User: The target is a DUF35 domain-containing protein from Sphingosinicella.

Target sequence: MTIHLQTCTACGAHQYPERDLCRTCLSDALVRTENDGRGRLIAATTLHRSLEPDTALPLRIGTVALDADVRVIAFLGDGVQPGDRVALKAAADAEQNQVFTAEKDPADA

Starting nanobody, numbered sequentially: QVQLQESGGGLVQAGGSLRLSCAASGSTSSIDVAGWYRQAPGKEREFVAGINRDGDTYYADSVKGRFTISRDNDTVYLQMNSLKPEDTAVYYCAAAAEVGGNYFDIEPYWGQGTQVTVSS

Structure prediction before any mutation:
């Protein structure tokens, strides 16, 4: 659906993961905000597994540059390549941290 | 590691001025943002001012127009004018650096603090 980032109310910068101080101005005026998770995939790693039939699907991960000027690591949906516009979805891990998956942005990424 | 040392604190009458300095040493080329916090007895540490690598400055509402932050390479300054008794606190310098392009694990470095006392 959406992702969450921290936003500094003093300078407007966004950041992830959550920290005590703003990475841009050092203010502690940080709030958790919803974000549409839209950005561009800038780097990817693809593992090939055609010779290991009982192993899980290839683990594809990459670095996404969000429009909010935040970089995050995400698992990649099928066919997502560097340069593509993507939208992130988040799920919680056991420690309630966000785990991102990037899929091609339907708006012709 | 970055080490921070404040100086310039002291006793001043209300309406007076002080200039704090924060000297940084160590691996200082990676510092992206620096600033000042203060803590009065019995209160939480509060943000005073910050300055980033591009020279943009940020101030708490309580000090805007009276305090000016500036930076000269490895030294951060806080010019404090029109001081009020409410400005009495220990002032801490802080600095932080980004680690890697797509990974931010910023741990701020803190100085030991310098006492500023404003008498009425």
């Amino acid at each position: 659906m959406t992702i969450h980032l921290q936003t500094c109310t003093a300078c407007g910068a966004h950041q992830y993961p959550e920290r005590d101080l703003c990475r841009t101005c050092l203010s502690d005026a940080l709030v958790r905000t919803e974000n549409d998770g839209r950005g561009r995939l800038i780097a990817a790693t693809t593992l090939h597994r055609s010779l290991e039939p009982d192993t899980a699907l290839p683990l594809r991960i990459g670095t996404v540059a969000l429009d909010a000027d935040v970089r995050v690591i995400a698992f990649l949906g099928d066919g997502v390549q560097p340069g593509d516009r993507v939208a992130l979805k988040a799920a919680a891990d056991a420690e309630q941290n966000q785990v991102f998956t990037a899929e091609k942005d339907p708006a012709d990424a | 590691q970055v080490q921070l040392q404040e100086s310039g604190g002291g006793l001043v009458q209300a309406g007076g001025s002080l200039r704090l300095s924060c000297a940084a040493s160590g691996s200082t080329s990676s510092i992206d943002v620096a600033g000042w916090y203060r803590q009065a007895p019995g209160k939480e540490r509060e943000f005073v001012a910050g300055i980033n690598r591009d020279g943009d400055t940020y101030y708490a509402d309580s000090v805007k127009g009276r305090f000016t932050i500036s930076r000269d390479n490895d030294t951060v300054y806080l010019q404090m004018n029109s001081l009020k008794p409410e400005d009495t606190a220990v002032y801490y310098c802080a600095a932080a650096a980004e680690v890697g392009g797509n990974y931010f694990d910023i741990e701020p470095y803190w100085g030991q603090g310098t006492q500023v006392t404003v008498s009425s």

Advisor: Everything said here about structures and binding comes from computed predictions, not measurements.

User: Is there any binding benefit from Y58->R with A95->S in the nanobody?

Advisor: None; the pair is a large predicted liability. In CDR2, Y58 lies against target C11 and C25, while A95 in CDR3 grazes target L26. The candidate has no reliable pose. Both changes add polarity beside uncharged side chains, a possible cause, though neither can be singled out.

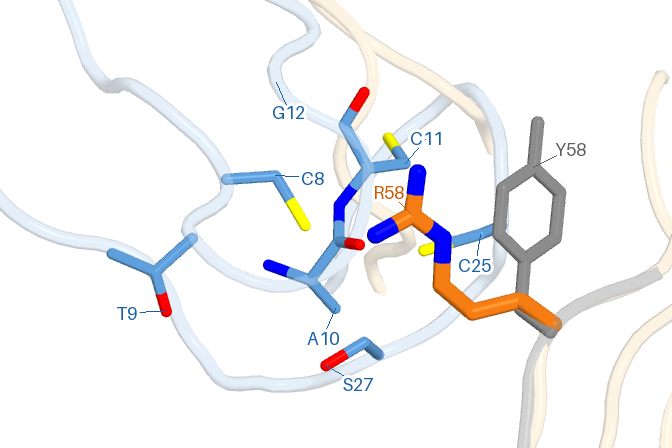
Y58->R overlaid on the baseline pose near target C11 and C25, with the old side chain gray, the new orange and target residues blue. Here and below, any dashes link polar atoms that lie close in one sampled model; a bond that most other predictions lack is treated as absent in the text.

User: How do N52->F and D105->P affect the favourability of binding?

Advisor: It falls sharply in the prediction, leaving the binding mode uncertain. N52 in CDR2 only brushes target T24, but D105 in CDR3 forms a salt bridge with target R19. Proline cannot keep that bridge and restricts the backbone; phenylalanine's bulk may also contribute.

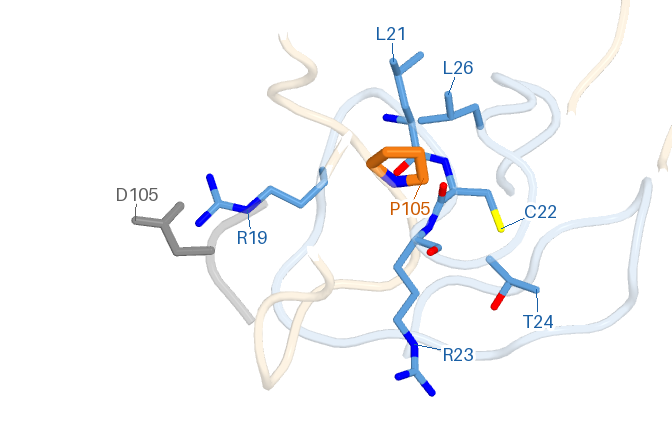
D105->P overlaid on the baseline pose near target R19 and R23.

User: Which way does binding move with N102->E?

Advisor: Predicted binding stays about level. This CDR3 position trades a faint contact with target R71 for one with I73, and the added charge finds no salt bridge.

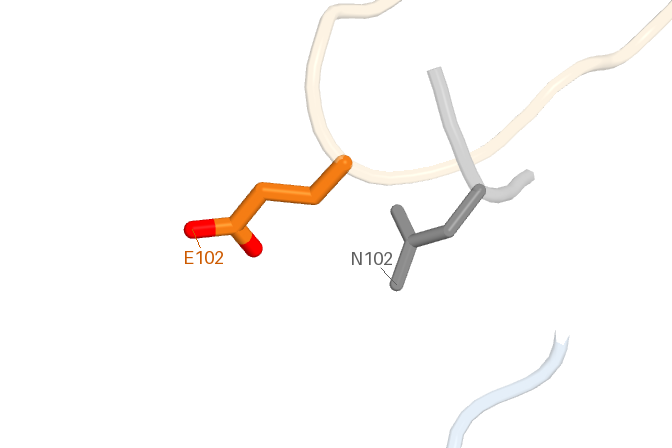
N102->E, with no target residue close enough to be drawn.

User: Does E107->M strengthen or weaken the complex?

Advisor: It weakens the modelled complex, and the pose becomes unreliable. E107 in CDR3 has no consistent target contact, so contacts don't explain this. Losing negative charge near target R19 might matter.

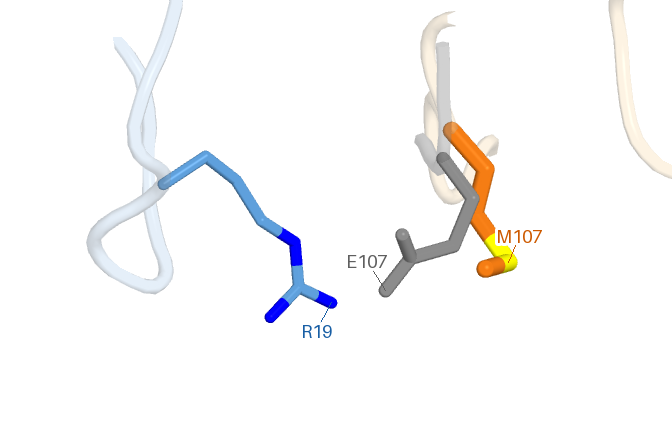
E107->M beside target R19.

User: Would one expect V33->D with N102->Q to bind less well than the baseline?

Advisor: Yes, much weaker binding is expected, with no dependable pose. V33 in CDR1 nestles against target T24, C25 and L26, where burying a charge is probably costly. Position 102 tolerated glutamate, making aspartate the likelier culprit.

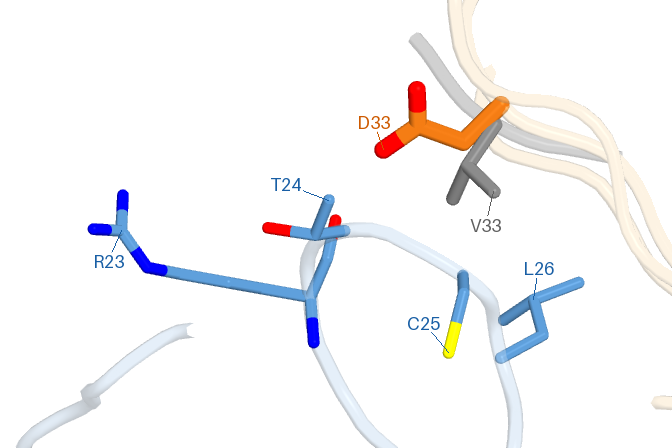
V33->D overlaid on the baseline pose near target T24, C25 and L26.

User: Is binding lower or higher after V33->T and I106->L?

Advisor: Essentially the same, by prediction. Threonine, shaped like valine, keeps the packing and adds hydrogen bonds to the backbone of target R23 and T24. In CDR3, L106 settles against R23, which isoleucine only skimmed. Binder D32 also pairs with R23, and binder Y103 and F104 reach target R71, but D105 loses its packing on target R19. The starting design remains the baseline.

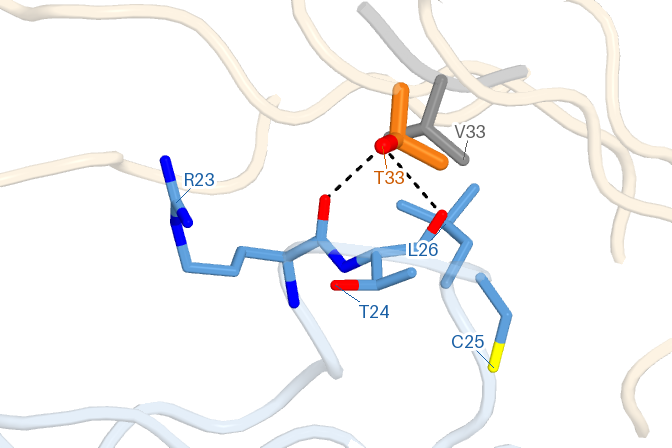
V33->T with target R23, T24, C25 and L26.

User: Does binding benefit from A94->V with N102->T?

Advisor: Yes, there is a predicted benefit, and this becomes the baseline. At the base of CDR3, valine presses against target L26, which alanine hardly reached. T102 stays marginal beside target R71, and binder D105 stops packing against target R19. The added hydrophobic contact is a plausible cause, though not isolated.

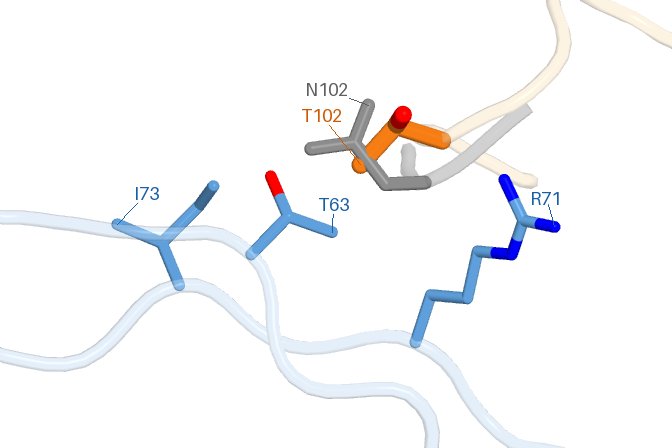
N102->T near target T63, R71 and I73.

User: What do N52->S and Y58->N do to the favourability of binding?

Advisor: It goes down in the prediction. S52 grazes target T24 as asparagine did, but N58 merely skims target A10 and C25, giving up the ring's packing on C11 and C25. Binder Y103 also loses target I73.

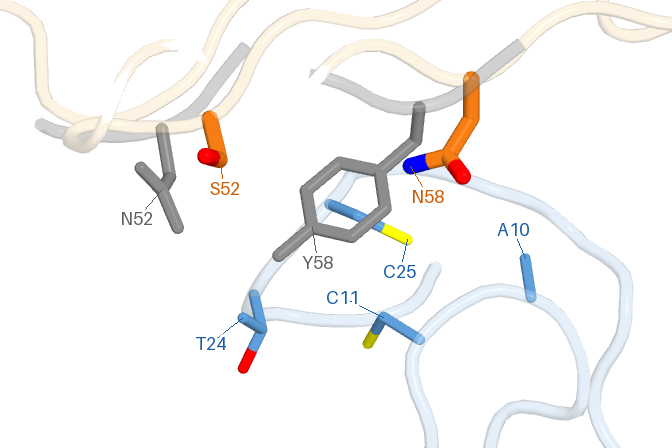
Y58->N and N52->S near target A10, C11, T24 and C25.

User: In which direction do G35->R and P108->T move binding?

Advisor: Steeply downward in the prediction, with no trustworthy pose. G35 in CDR1 sits close to target L26, probably leaving little room for arginine. Threonine also replaces a CDR3 proline that rests on target L21, so either could be responsible.

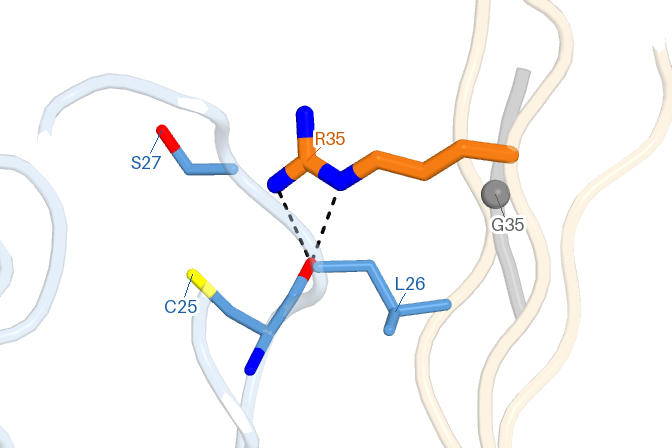
G35->R near target C25, L26 and S27.

User: Do D32->E and A34->S strengthen or weaken the complex?

Advisor: These CDR1 changes strengthen the modelled complex, and both carry forward. D32 had no lasting contact, whereas the longer glutamate forms a salt bridge with target R23. Position 34 still only brushes target L26. Binder V33 gains contact with R23 and Y37 with target L21, while Y103 loses target I73 and P108 loosens from L21. The bridge may explain the gain, though serine could contribute.

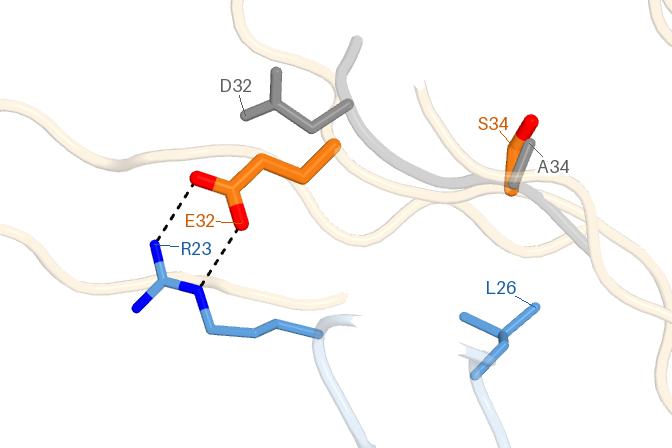
D32->E and A34->S with target R23 and L26.

User: Would one expect Y58->N alone to bind less well than the baseline?

Advisor: Yes, weaker binding is predicted. Tyrosine covers target C11, T24 and C25, while asparagine keeps only C25. This isolates position 58 and suggests that its broad aromatic surface matters.

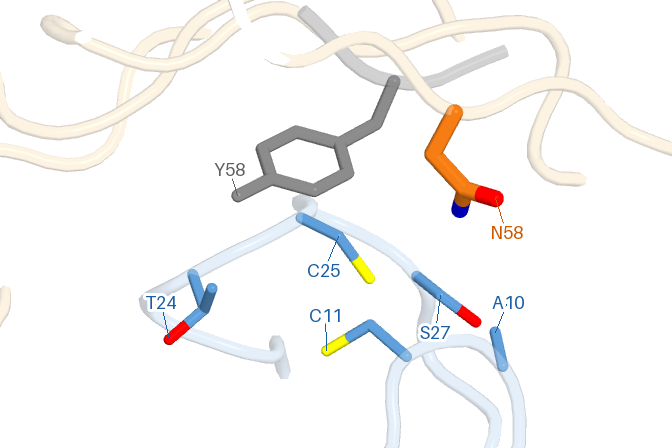
Y58->N near target C11, T24 and C25.

User: Is binding lower or higher after E32->D and V33->R?

Advisor: It is predicted to be lower. D32 loses the bridge to target R23. R33 hydrogen-bonds to the R23 backbone but gives up packing on target T24 and C25. Binder Y37 and V94 lose their packing on target L26, and Y58 loses T24. New contacts from binder F104 and P108 apparently don't compensate.

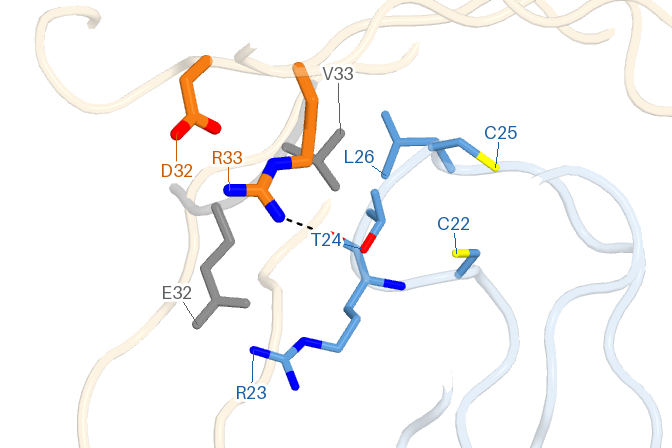
V33->R and E32->D near target R23, T24, C25 and L26.

User: Is there any benefit from S34->F with G50->Y?

Advisor: No, they are a severe predicted liability, and no convincing pose emerges. S34 lightly touches target L26, and G50 in CDR2 lightly touches C25 and L26. Aromatic rings in place of such small residues may crowd the site or disturb the nanobody's fold.

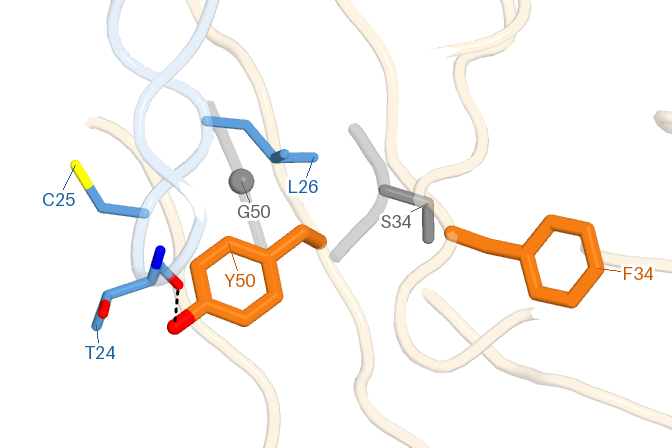
G50->Y and S34->F near target T24, C25 and L26.

User: How is favourability affected by V33->F and I106->E?

Advisor: Computed favourability drops greatly, and the pose is unresolved. V33 fits against target R23 through L26, where phenylalanine may be too large. Glutamate also removes the hydrophobic side chain that I106 lays against target R19 and R23. Their effects can't be separated.

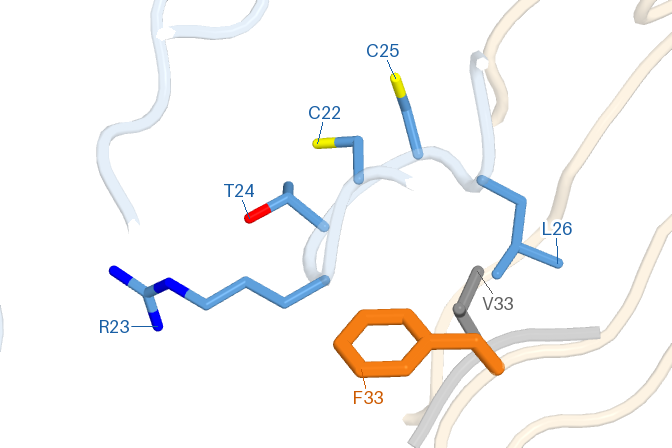
V33->F near target R23, T24, C25 and L26.

User: Which way does binding go with P108->F?

Advisor: Strongly upward in the prediction, making this the baseline. Proline now scarcely reaches target L21, whereas phenylalanine spans target R19, L21, C22, R23 and L26. The ring appears to fill a hollow lined by leucines and arginine stems. Binder E98 takes over the R23 bridge from E32, and Y103 gains packing on R23 and a hydrogen bond to the target R71 backbone. Binder V33 loses R23, and Y58 loses target T24.

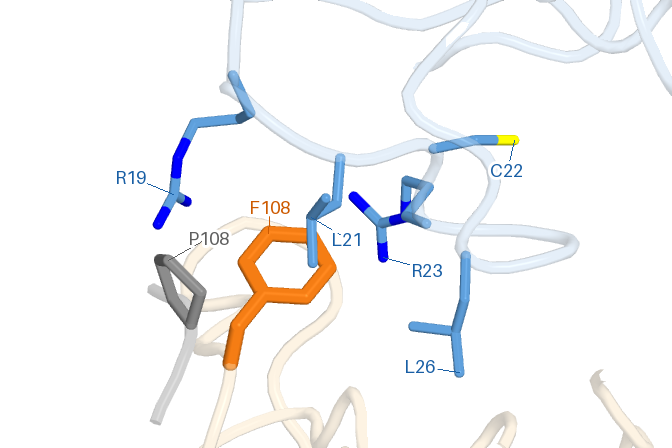
P108->F with target R19, L21, C22, R23 and L26.

User: Do S34->M and F108->H strengthen or weaken the complex?

Advisor: They are predicted to weaken it. M34 grazes target L26 just as serine did, while H108 rests only against target D20 and L21. Binder E32 regains its R23 bridge, but F104 loses target T63, E107 its bridge to target R19, and W110 its contact with target L21. The smaller, more polar ring probably fills the hollow poorly, although methionine may contribute.

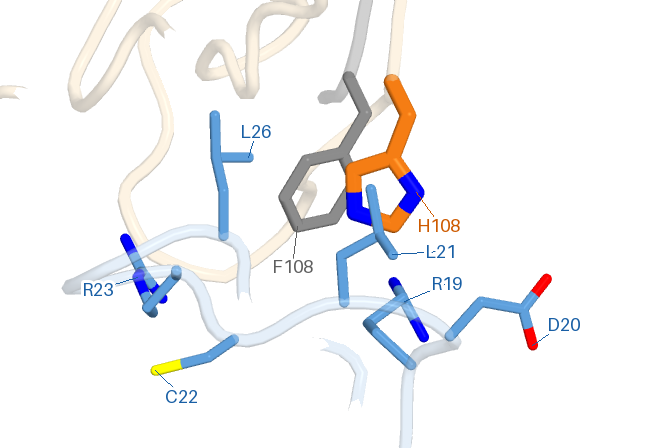
F108->H near target R19, D20, L21 and R23.

User: Which design is best overall, and what does this target want?

Advisor: The best carries D32->E, A34->S, A94->V, N102->T and P108->F. It has a confidently modelled interface and is predicted to bind far better than the start.

Final sequence: QVQLQESGGGLVQAGGSLRLSCAASGSTSSIEVSGWYRQAPGKEREFVAGINRDGDTYYADSVKGRFTISRDNDTVYLQMNSLKPEDTAVYYCVAAAEVGGTYFDIEFYWGQGTQVTVSS

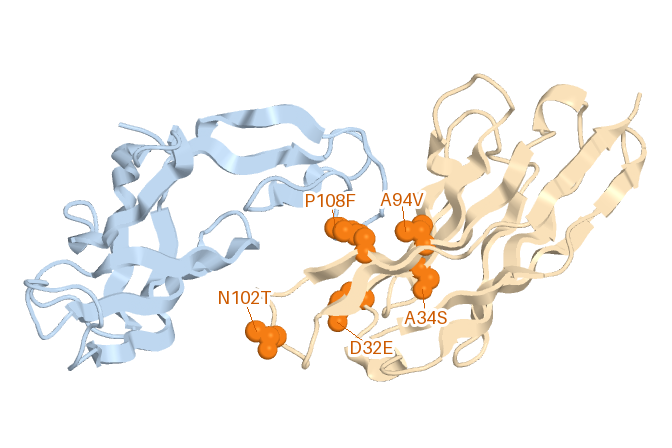
The final complex, with the target pale blue, the binder pale orange and the changed side chains as orange spheres.

The predictions favor hydrophobic cover for the target loop around L21 and L26. Binder V33, V94 and F108 and framework Y37, F47 and W110 supply it, with Y37 also hydrogen-bonding to the backbone of target L26 and D28. The clearest preferences are phenylalanine at binder position 108 and tyrosine at 58, over target C11 and C25.

They also favor acidic partners for the target's arginines, with binder E98 meeting R23 and E107 meeting R19. Binder Y103 and I106 pack against R23, while F104 covers target strand residues T63, R71, V72 and I73.

Binder position 33 seems to need a compact, uncharged side chain, whereas 102 appears tolerant. Avoid shrinking Y58 or removing the charge at 107. Bulk at 35 or 50 and proline at 105 also look risky, though each appears only alongside another change.